# Designing a minibinder for a DinB family protein

Target, a DinB family protein from Flavobacteriaceae: MIQNTTNTTLNQLKDIIKVLSSEQFSTPLIILNNSSVGMHVRHILEFYQCLLDGIETGIVNYDMRKRNVKLETQPTYCIEVINEILTYLKKNQENIELCLKGCYCHTEETKQIEVKTSLDRELIYNIEHTVHHLAIIRIGINAIDSSITLNDSVGIASSTIRNKNICAQ

Starting binder: SFDDDIDFIFALFDIYQEFQDPDLLHFIHEYYLALDKNGKLTKEDEEKYEKKLQEVVKDELSR

All structures and binding effects here are computed, and only experiments could confirm them.

## Helix 3 and its neighbours

What happens when the starting binder changes Val57 to Leu, Glu60 to Pro and Arg63 to Ile?

Prediction: Binding is expected to diminish sharply. Originally, Val57 rests against target Leu32 and Ile136, Glu60 hydrogen-bonds to target His132, and the terminal Arg63 bonds to target Arg65 and Tyr125. The variant cannot be placed reliably. Proline may disrupt helix 3, though its effect is not isolated. The starting binder remains the working design.

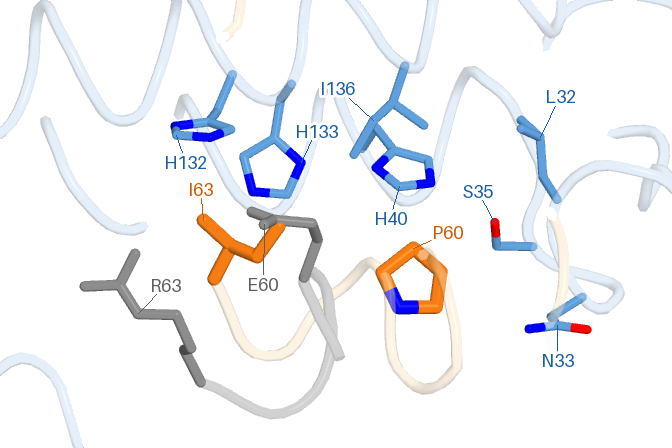
Binder Glu60 to Pro and Arg63 to Ile, with old side chains gray, new ones orange, and target residues, including His132 and Ile136, blue. Throughout, dashed lines are the polar contacts of just the one model drawn; the discussion ignores those that don't recur across predictions.

How does the binder respond to Leu25 to Ala, Leu53 to Phe and Lys58 to Gly?

Prediction: These substitutions are predicted to diminish binding greatly. Leu53 in helix 3 normally lies against target Ile31 and Ile139, while binder Leu25 and Lys58 only graze the surface. No dependable arrangement emerges, perhaps because phenylalanine crowds the site or glycine loosens the helix.

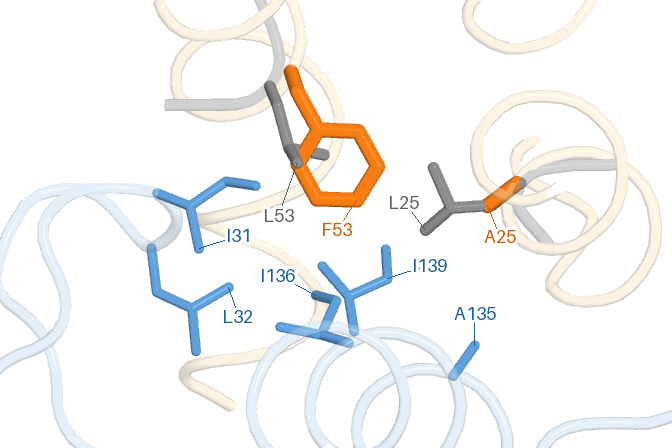
Binder Leu53 to Phe and Leu25 to Ala, overlaid on the earlier pose beside target Ile31, Ala135 and Ile139.

What about Glu50 to Asn with Leu53 to Arg, both in the binder's helix 3?

Prediction: Modelled binding diminishes steeply, and the binder's position becomes uncertain. Glu50 only brushes target Ile30 and Ile31 to begin with. Arginine would put a charge where Leu53 meets the target's nonpolar isoleucines, a plausible cause of the loss.

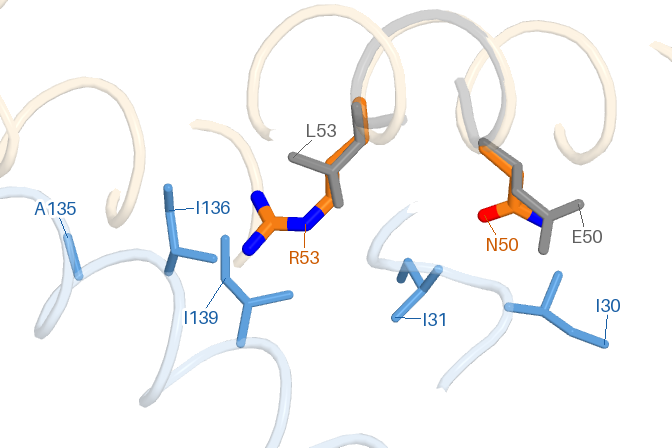
Binder Leu53 to Arg and Glu50 to Asn, overlaid on the earlier pose beside target Ile30, Ile31 and Ile139.

## Helix 2 and the end of helix 3

What follows from Asp23 to Gly and Leu25 to Met in the binder's helix 2?

Prediction: The pair is predicted to diminish binding. Met25 sits more firmly against target Ala135 and Ile139 than leucine does. However, Gly23 gives up aspartate's hydrogen bond to target Thr160 and close contact with target Ile156, and the backbone bond from binder Arg63 to target Arg65 disappears. These losses seem to outweigh the gain.

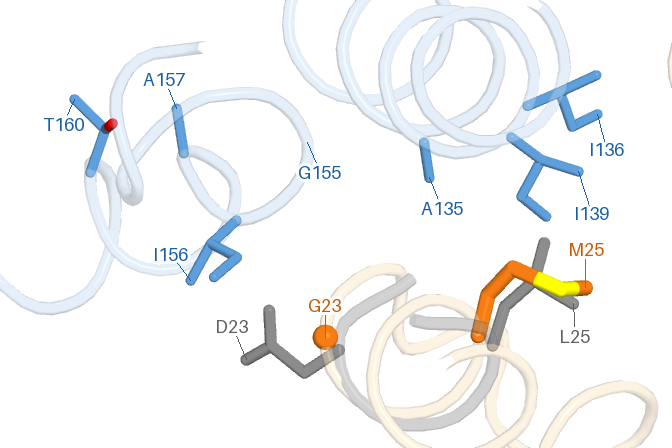
Binder Asp23 to Gly and Leu25 to Met with target Ala135, Ile139, Ile156 and Thr160.

How does a design with Glu50 to Asn, Val57 to Met and Leu61 to Arg fare?

Prediction: Its computed binding is greatly diminished. In the working design, Leu61 near the end of helix 3 nestles against target Met39, His40 and His43. A charged arginine may suit that patch poorly, and methionine may crowd the space Val57 fills, but without a reliable structure neither idea can be checked.

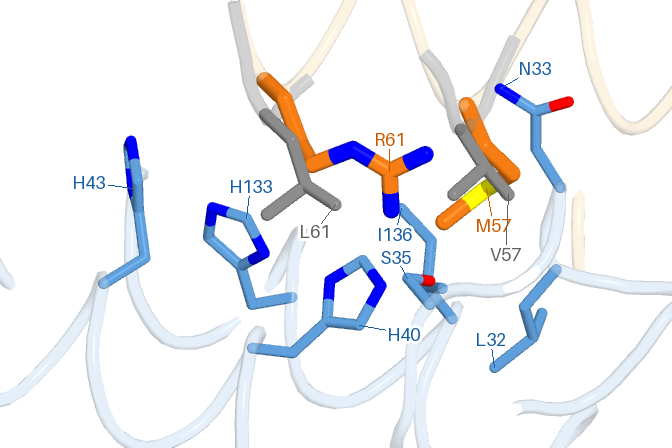
Binder Leu61 to Arg and Val57 to Met, overlaid on the earlier pose beside target Leu32, His40 and His43.

What if the binder changes Tyr16 to Ser, Gln54 to Ile and Leu61 to Tyr?

Prediction: This is predicted to diminish binding severely, leaving no trustworthy placement. Serine is probably too short to reach target His132 as Tyr16 does from helix 1. Isoleucine's side chain cannot replace Gln54's hydrogen bond to the backbone of target Ile30, and tyrosine may be too bulky for Leu61's place.

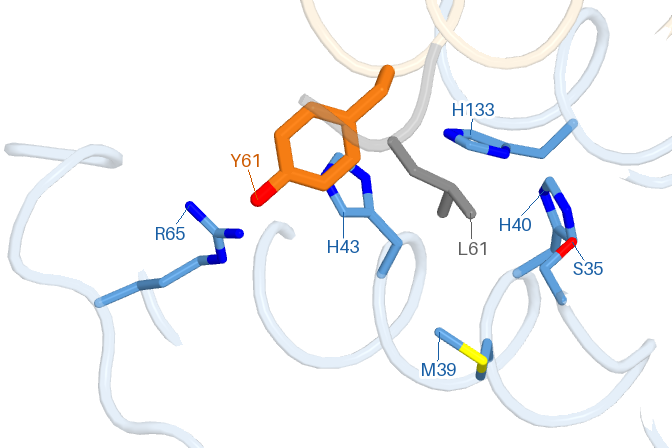
Binder Leu61 to Tyr, overlaid on the earlier pose beside target Met39, His40 and His43.

What do Leu25 to Tyr and His29 to Met do in the binder's helix 2?

Prediction: They greatly diminish modelled binding. His29 ordinarily leans on target Ile139, and Leu25 lightly touches target Ala135, Ile136 and Ile139. A tyrosine ring might push the surfaces apart, but the variant's placement is too uncertain to tell.

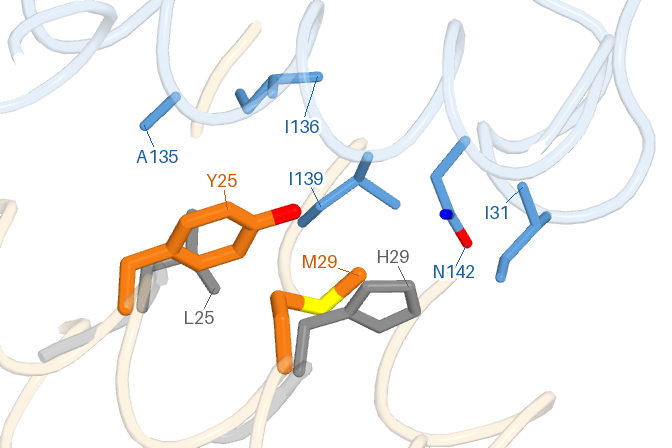
Binder Leu25 to Tyr and His29 to Met, overlaid on the earlier pose beside target Ala135, Ile136 and Ile139.

At the binder's tail end, what comes of Leu61 to Thr and Arg63 to Leu?

Prediction: Binding is expected to diminish markedly, with no convincing complex. Threonine offers less nonpolar surface to target Met39, His40 and His43, while a leucine side chain cannot hydrogen-bond to target Tyr125. Either substitution could loosen this end of the binder.

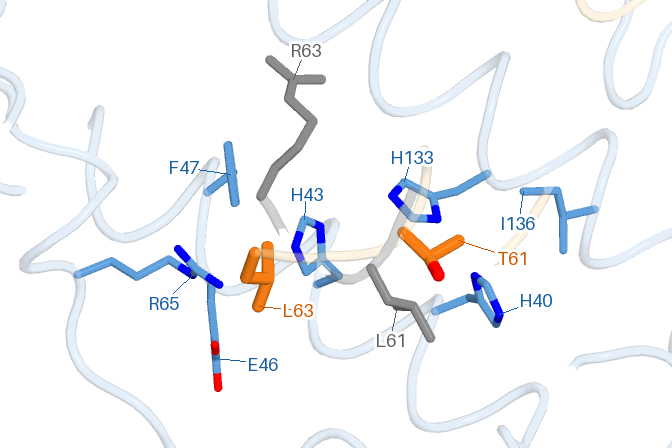
Binder Leu61 to Thr and Arg63 to Leu, overlaid on the earlier pose beside target His40, His43 and Arg65.

## Around target Ile30, Ile31 and His43

What is the effect of Tyr31 to Lys, Leu41 to Val and Glu50 to Leu in the binder?

Prediction: The combination is predicted to boost binding. Leu50 settles against target Ile30 and Ile31, which glutamate only skims. Binder Val57 gains contact with target Asn33, and binder Glu60 with target His133, although binder Tyr16 lets go of target His132. Binder positions 31 and 41 make no lasting target contact before or after, so the nonpolar match at 50 is the likeliest explanation, though it is not tested alone. All three substitutions enter the working design.

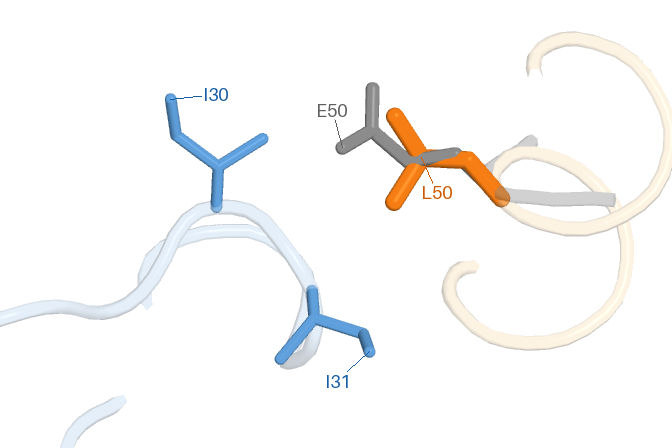
Binder Glu50 to Leu with target Ile30 and Ile31.

How does this working design respond to Leu33 to Asn and Arg63 to Ala?

Prediction: Computed binding diminishes. In helix 2, binder Asn33 turns a faint contact with target Asn142 into a hydrogen bond. Ala63 keeps a backbone bond to target His43 and adds one to target Arg65, but loses arginine's bond to target Tyr125. Binder Glu60 also parts from target His133. The new hydrogen bonds apparently fail to compensate.

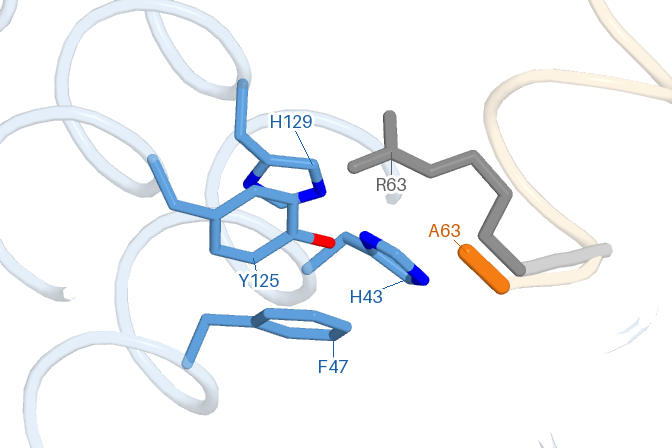
Binder Arg63 to Ala with target His43, Phe47, Tyr125 and His129.

What happens with binder Phe27 to Tyr and Leu61 to Met?

Prediction: Modelled binding stays about level. Neither ring at position 27 in helix 2 steadily engages the target. Met61 retains contact with target Met39 and His40, though not His43, suggesting that a flexible nonpolar side chain can stand in for leucine. Neither substitution is carried forward.

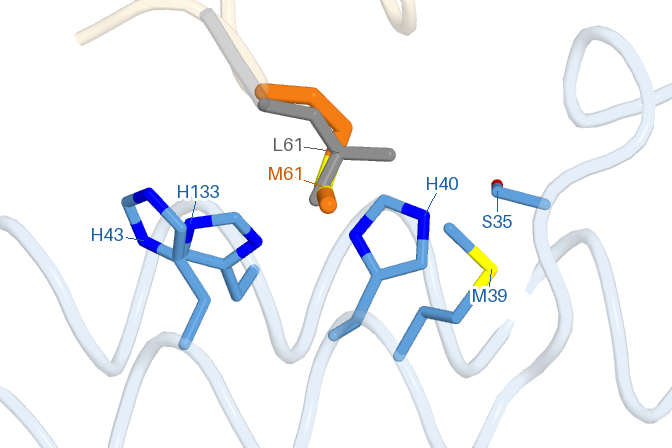
Binder Leu61 to Met with target Met39, His40 and His43.

And if the binder changes Leu50 to Val and Leu53 to Tyr?

Prediction: That is predicted to diminish binding greatly. The shorter Val50 scarcely reaches target Ile30 and Ile31. Tyr53 still meets target Ile31 and Ile139, but binder Leu25 loses target Ile139 and binder Glu60 loses target His133. Reduced reach at 50, extra bulk at 53, or both may be responsible.

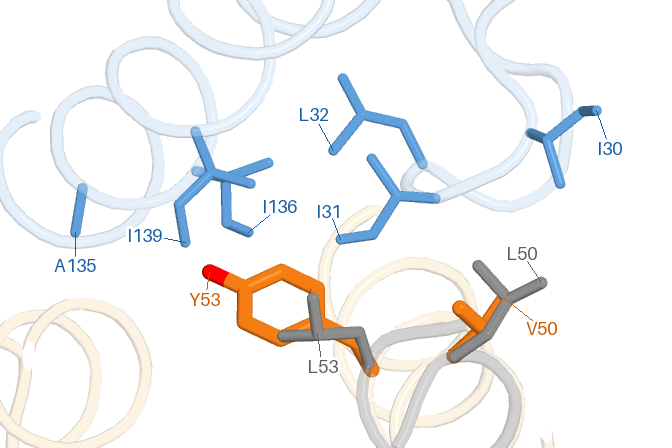
Binder Leu53 to Tyr and Leu50 to Val with target Ile30, Ile31 and Ile139.

## Helix 2 beside target Arg138

What do binder Phe19 to Thr and His26 to Leu bring?

Prediction: Together they boost predicted binding. His26 touches and hydrogen-bonds to target Arg138. Leu26 forgoes that bond but spreads across target Ala135, Arg138 and Ile139. Position 19 in helix 1 has no stable target contact in either form, so broader nonpolar packing at 26 probably matters more, though the effects are not separated. Both substitutions join the working design.

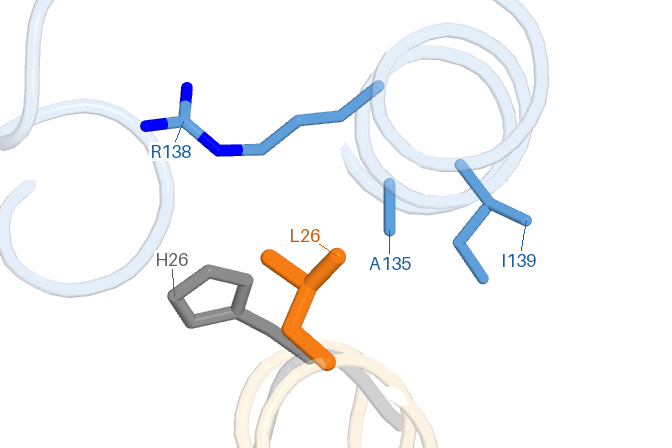
Binder His26 to Leu with target Ala135, Arg138 and Ile139.

## The binding face of helix 3

How does the binder fare with Gln54 to Tyr and Val57 to Tyr?

Prediction: Binding is computed to diminish sharply. Tyr54 still touches target Asn33 but lacks glutamine's bond to the backbone of target Ile30. Tyr57 keeps target Leu32 and Ile136 while losing target Asn33. Binder Leu50 leaves target Ile30, and binder Glu60 gains a backbone bond to target His43, suggesting that the large rings shift the helix.

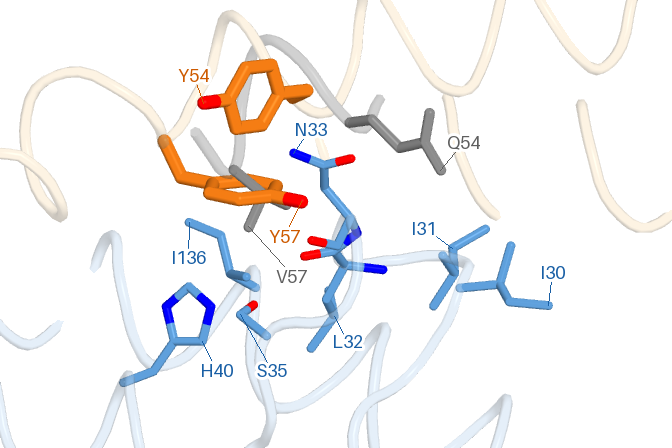
Binder Val57 to Tyr and Gln54 to Tyr with target Ile30, Leu32, Asn33 and Ile136.

What results from binder Gln20 to Met, Leu53 to Arg and Leu61 to Pro?

Prediction: Expected binding is far diminished, and no reliable complex emerges. The loop residue Gln20 bonds to target His132 through its backbone, which methionine could also do. Likelier problems are arginine's charge beside target Ile31 and Ile139, and proline distorting the helix where Leu61 meets target Met39, His40 and His43.

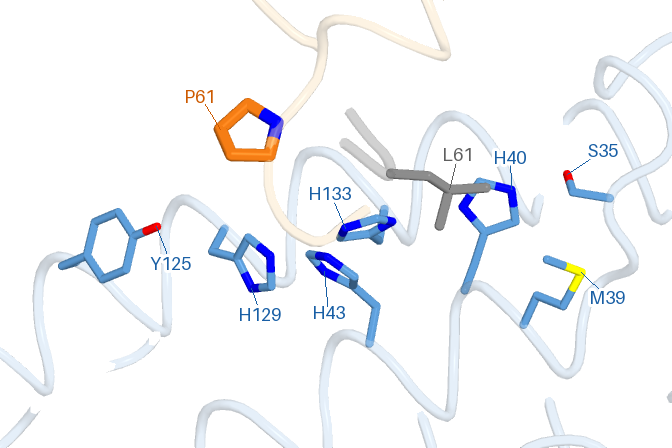
Binder Leu61 to Pro, overlaid on the earlier pose beside target Met39, His40 and His43.

What about binder Val57 to Leu with Glu60 to Leu?

Prediction: This pair is predicted to diminish binding. Leu57 keeps target Leu32 and Ile136 but loses target Asn33, and Leu60 keeps target His132 and Ile136 but loses target His133. Binder Leu53 also separates from target Ile139. Shape appears to matter more here than added nonpolar surface, and the working design is unchanged.

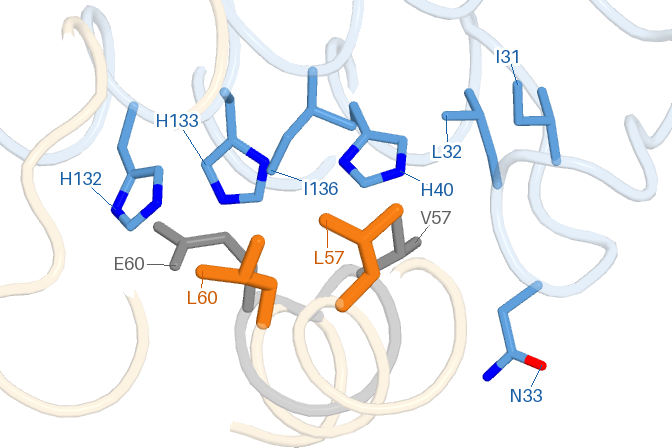
Binder Glu60 to Leu and Val57 to Leu with target Leu32, Asn33, His132, His133 and Ile136.

## The whole interface

The best design carries Phe19 to Thr, His26 to Leu, Tyr31 to Lys, Leu41 to Val and Glu50 to Leu. Together these are predicted to boost binding greatly over the start, with a confidently modelled interface.

Its sequence: SFDDDIDFIFALFDIYQETQDPDLLLFIHEKYLALDKNGKVTKEDEEKYLKKLQEVVKDELSR

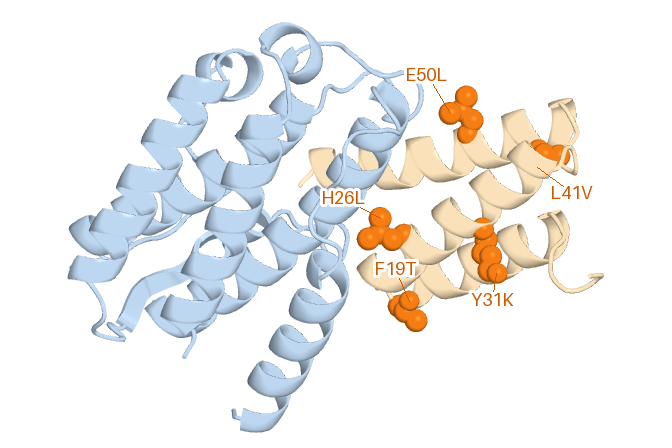
The final complex, with the target pale blue, the binder pale orange, and side chains that differ from the start as orange spheres.

The predictions favor medium-sized nonpolar side chains against the target's isoleucines: binder Leu26 at target Ala135, Arg138 and Ile139, Leu50 at target Ile30 and Ile31, and Leu53 at target Ile31 and Ile139. Binder Leu25 and His29 also cover target Ile139. Further along helix 3, they favor compact Val57 at target Leu32, Asn33 and Ile136, and leucine or methionine at 61 against target Met39 and His40.

Polar groups have specific places too. The favored binder keeps Gln54 bonded to the backbone of target Ile30, Glu60 against target His132 and His133, and the backbone of Gln20 bonded to target His132.

Because substitutions come in groups, individual warnings remain inferences. The predictions argue against aromatic rings at binder positions 25, 53, 54, 57 and 61, arginine at 53 or 61, larger side chains at 57, shorter ones at 50 or 61, and proline in helix 3.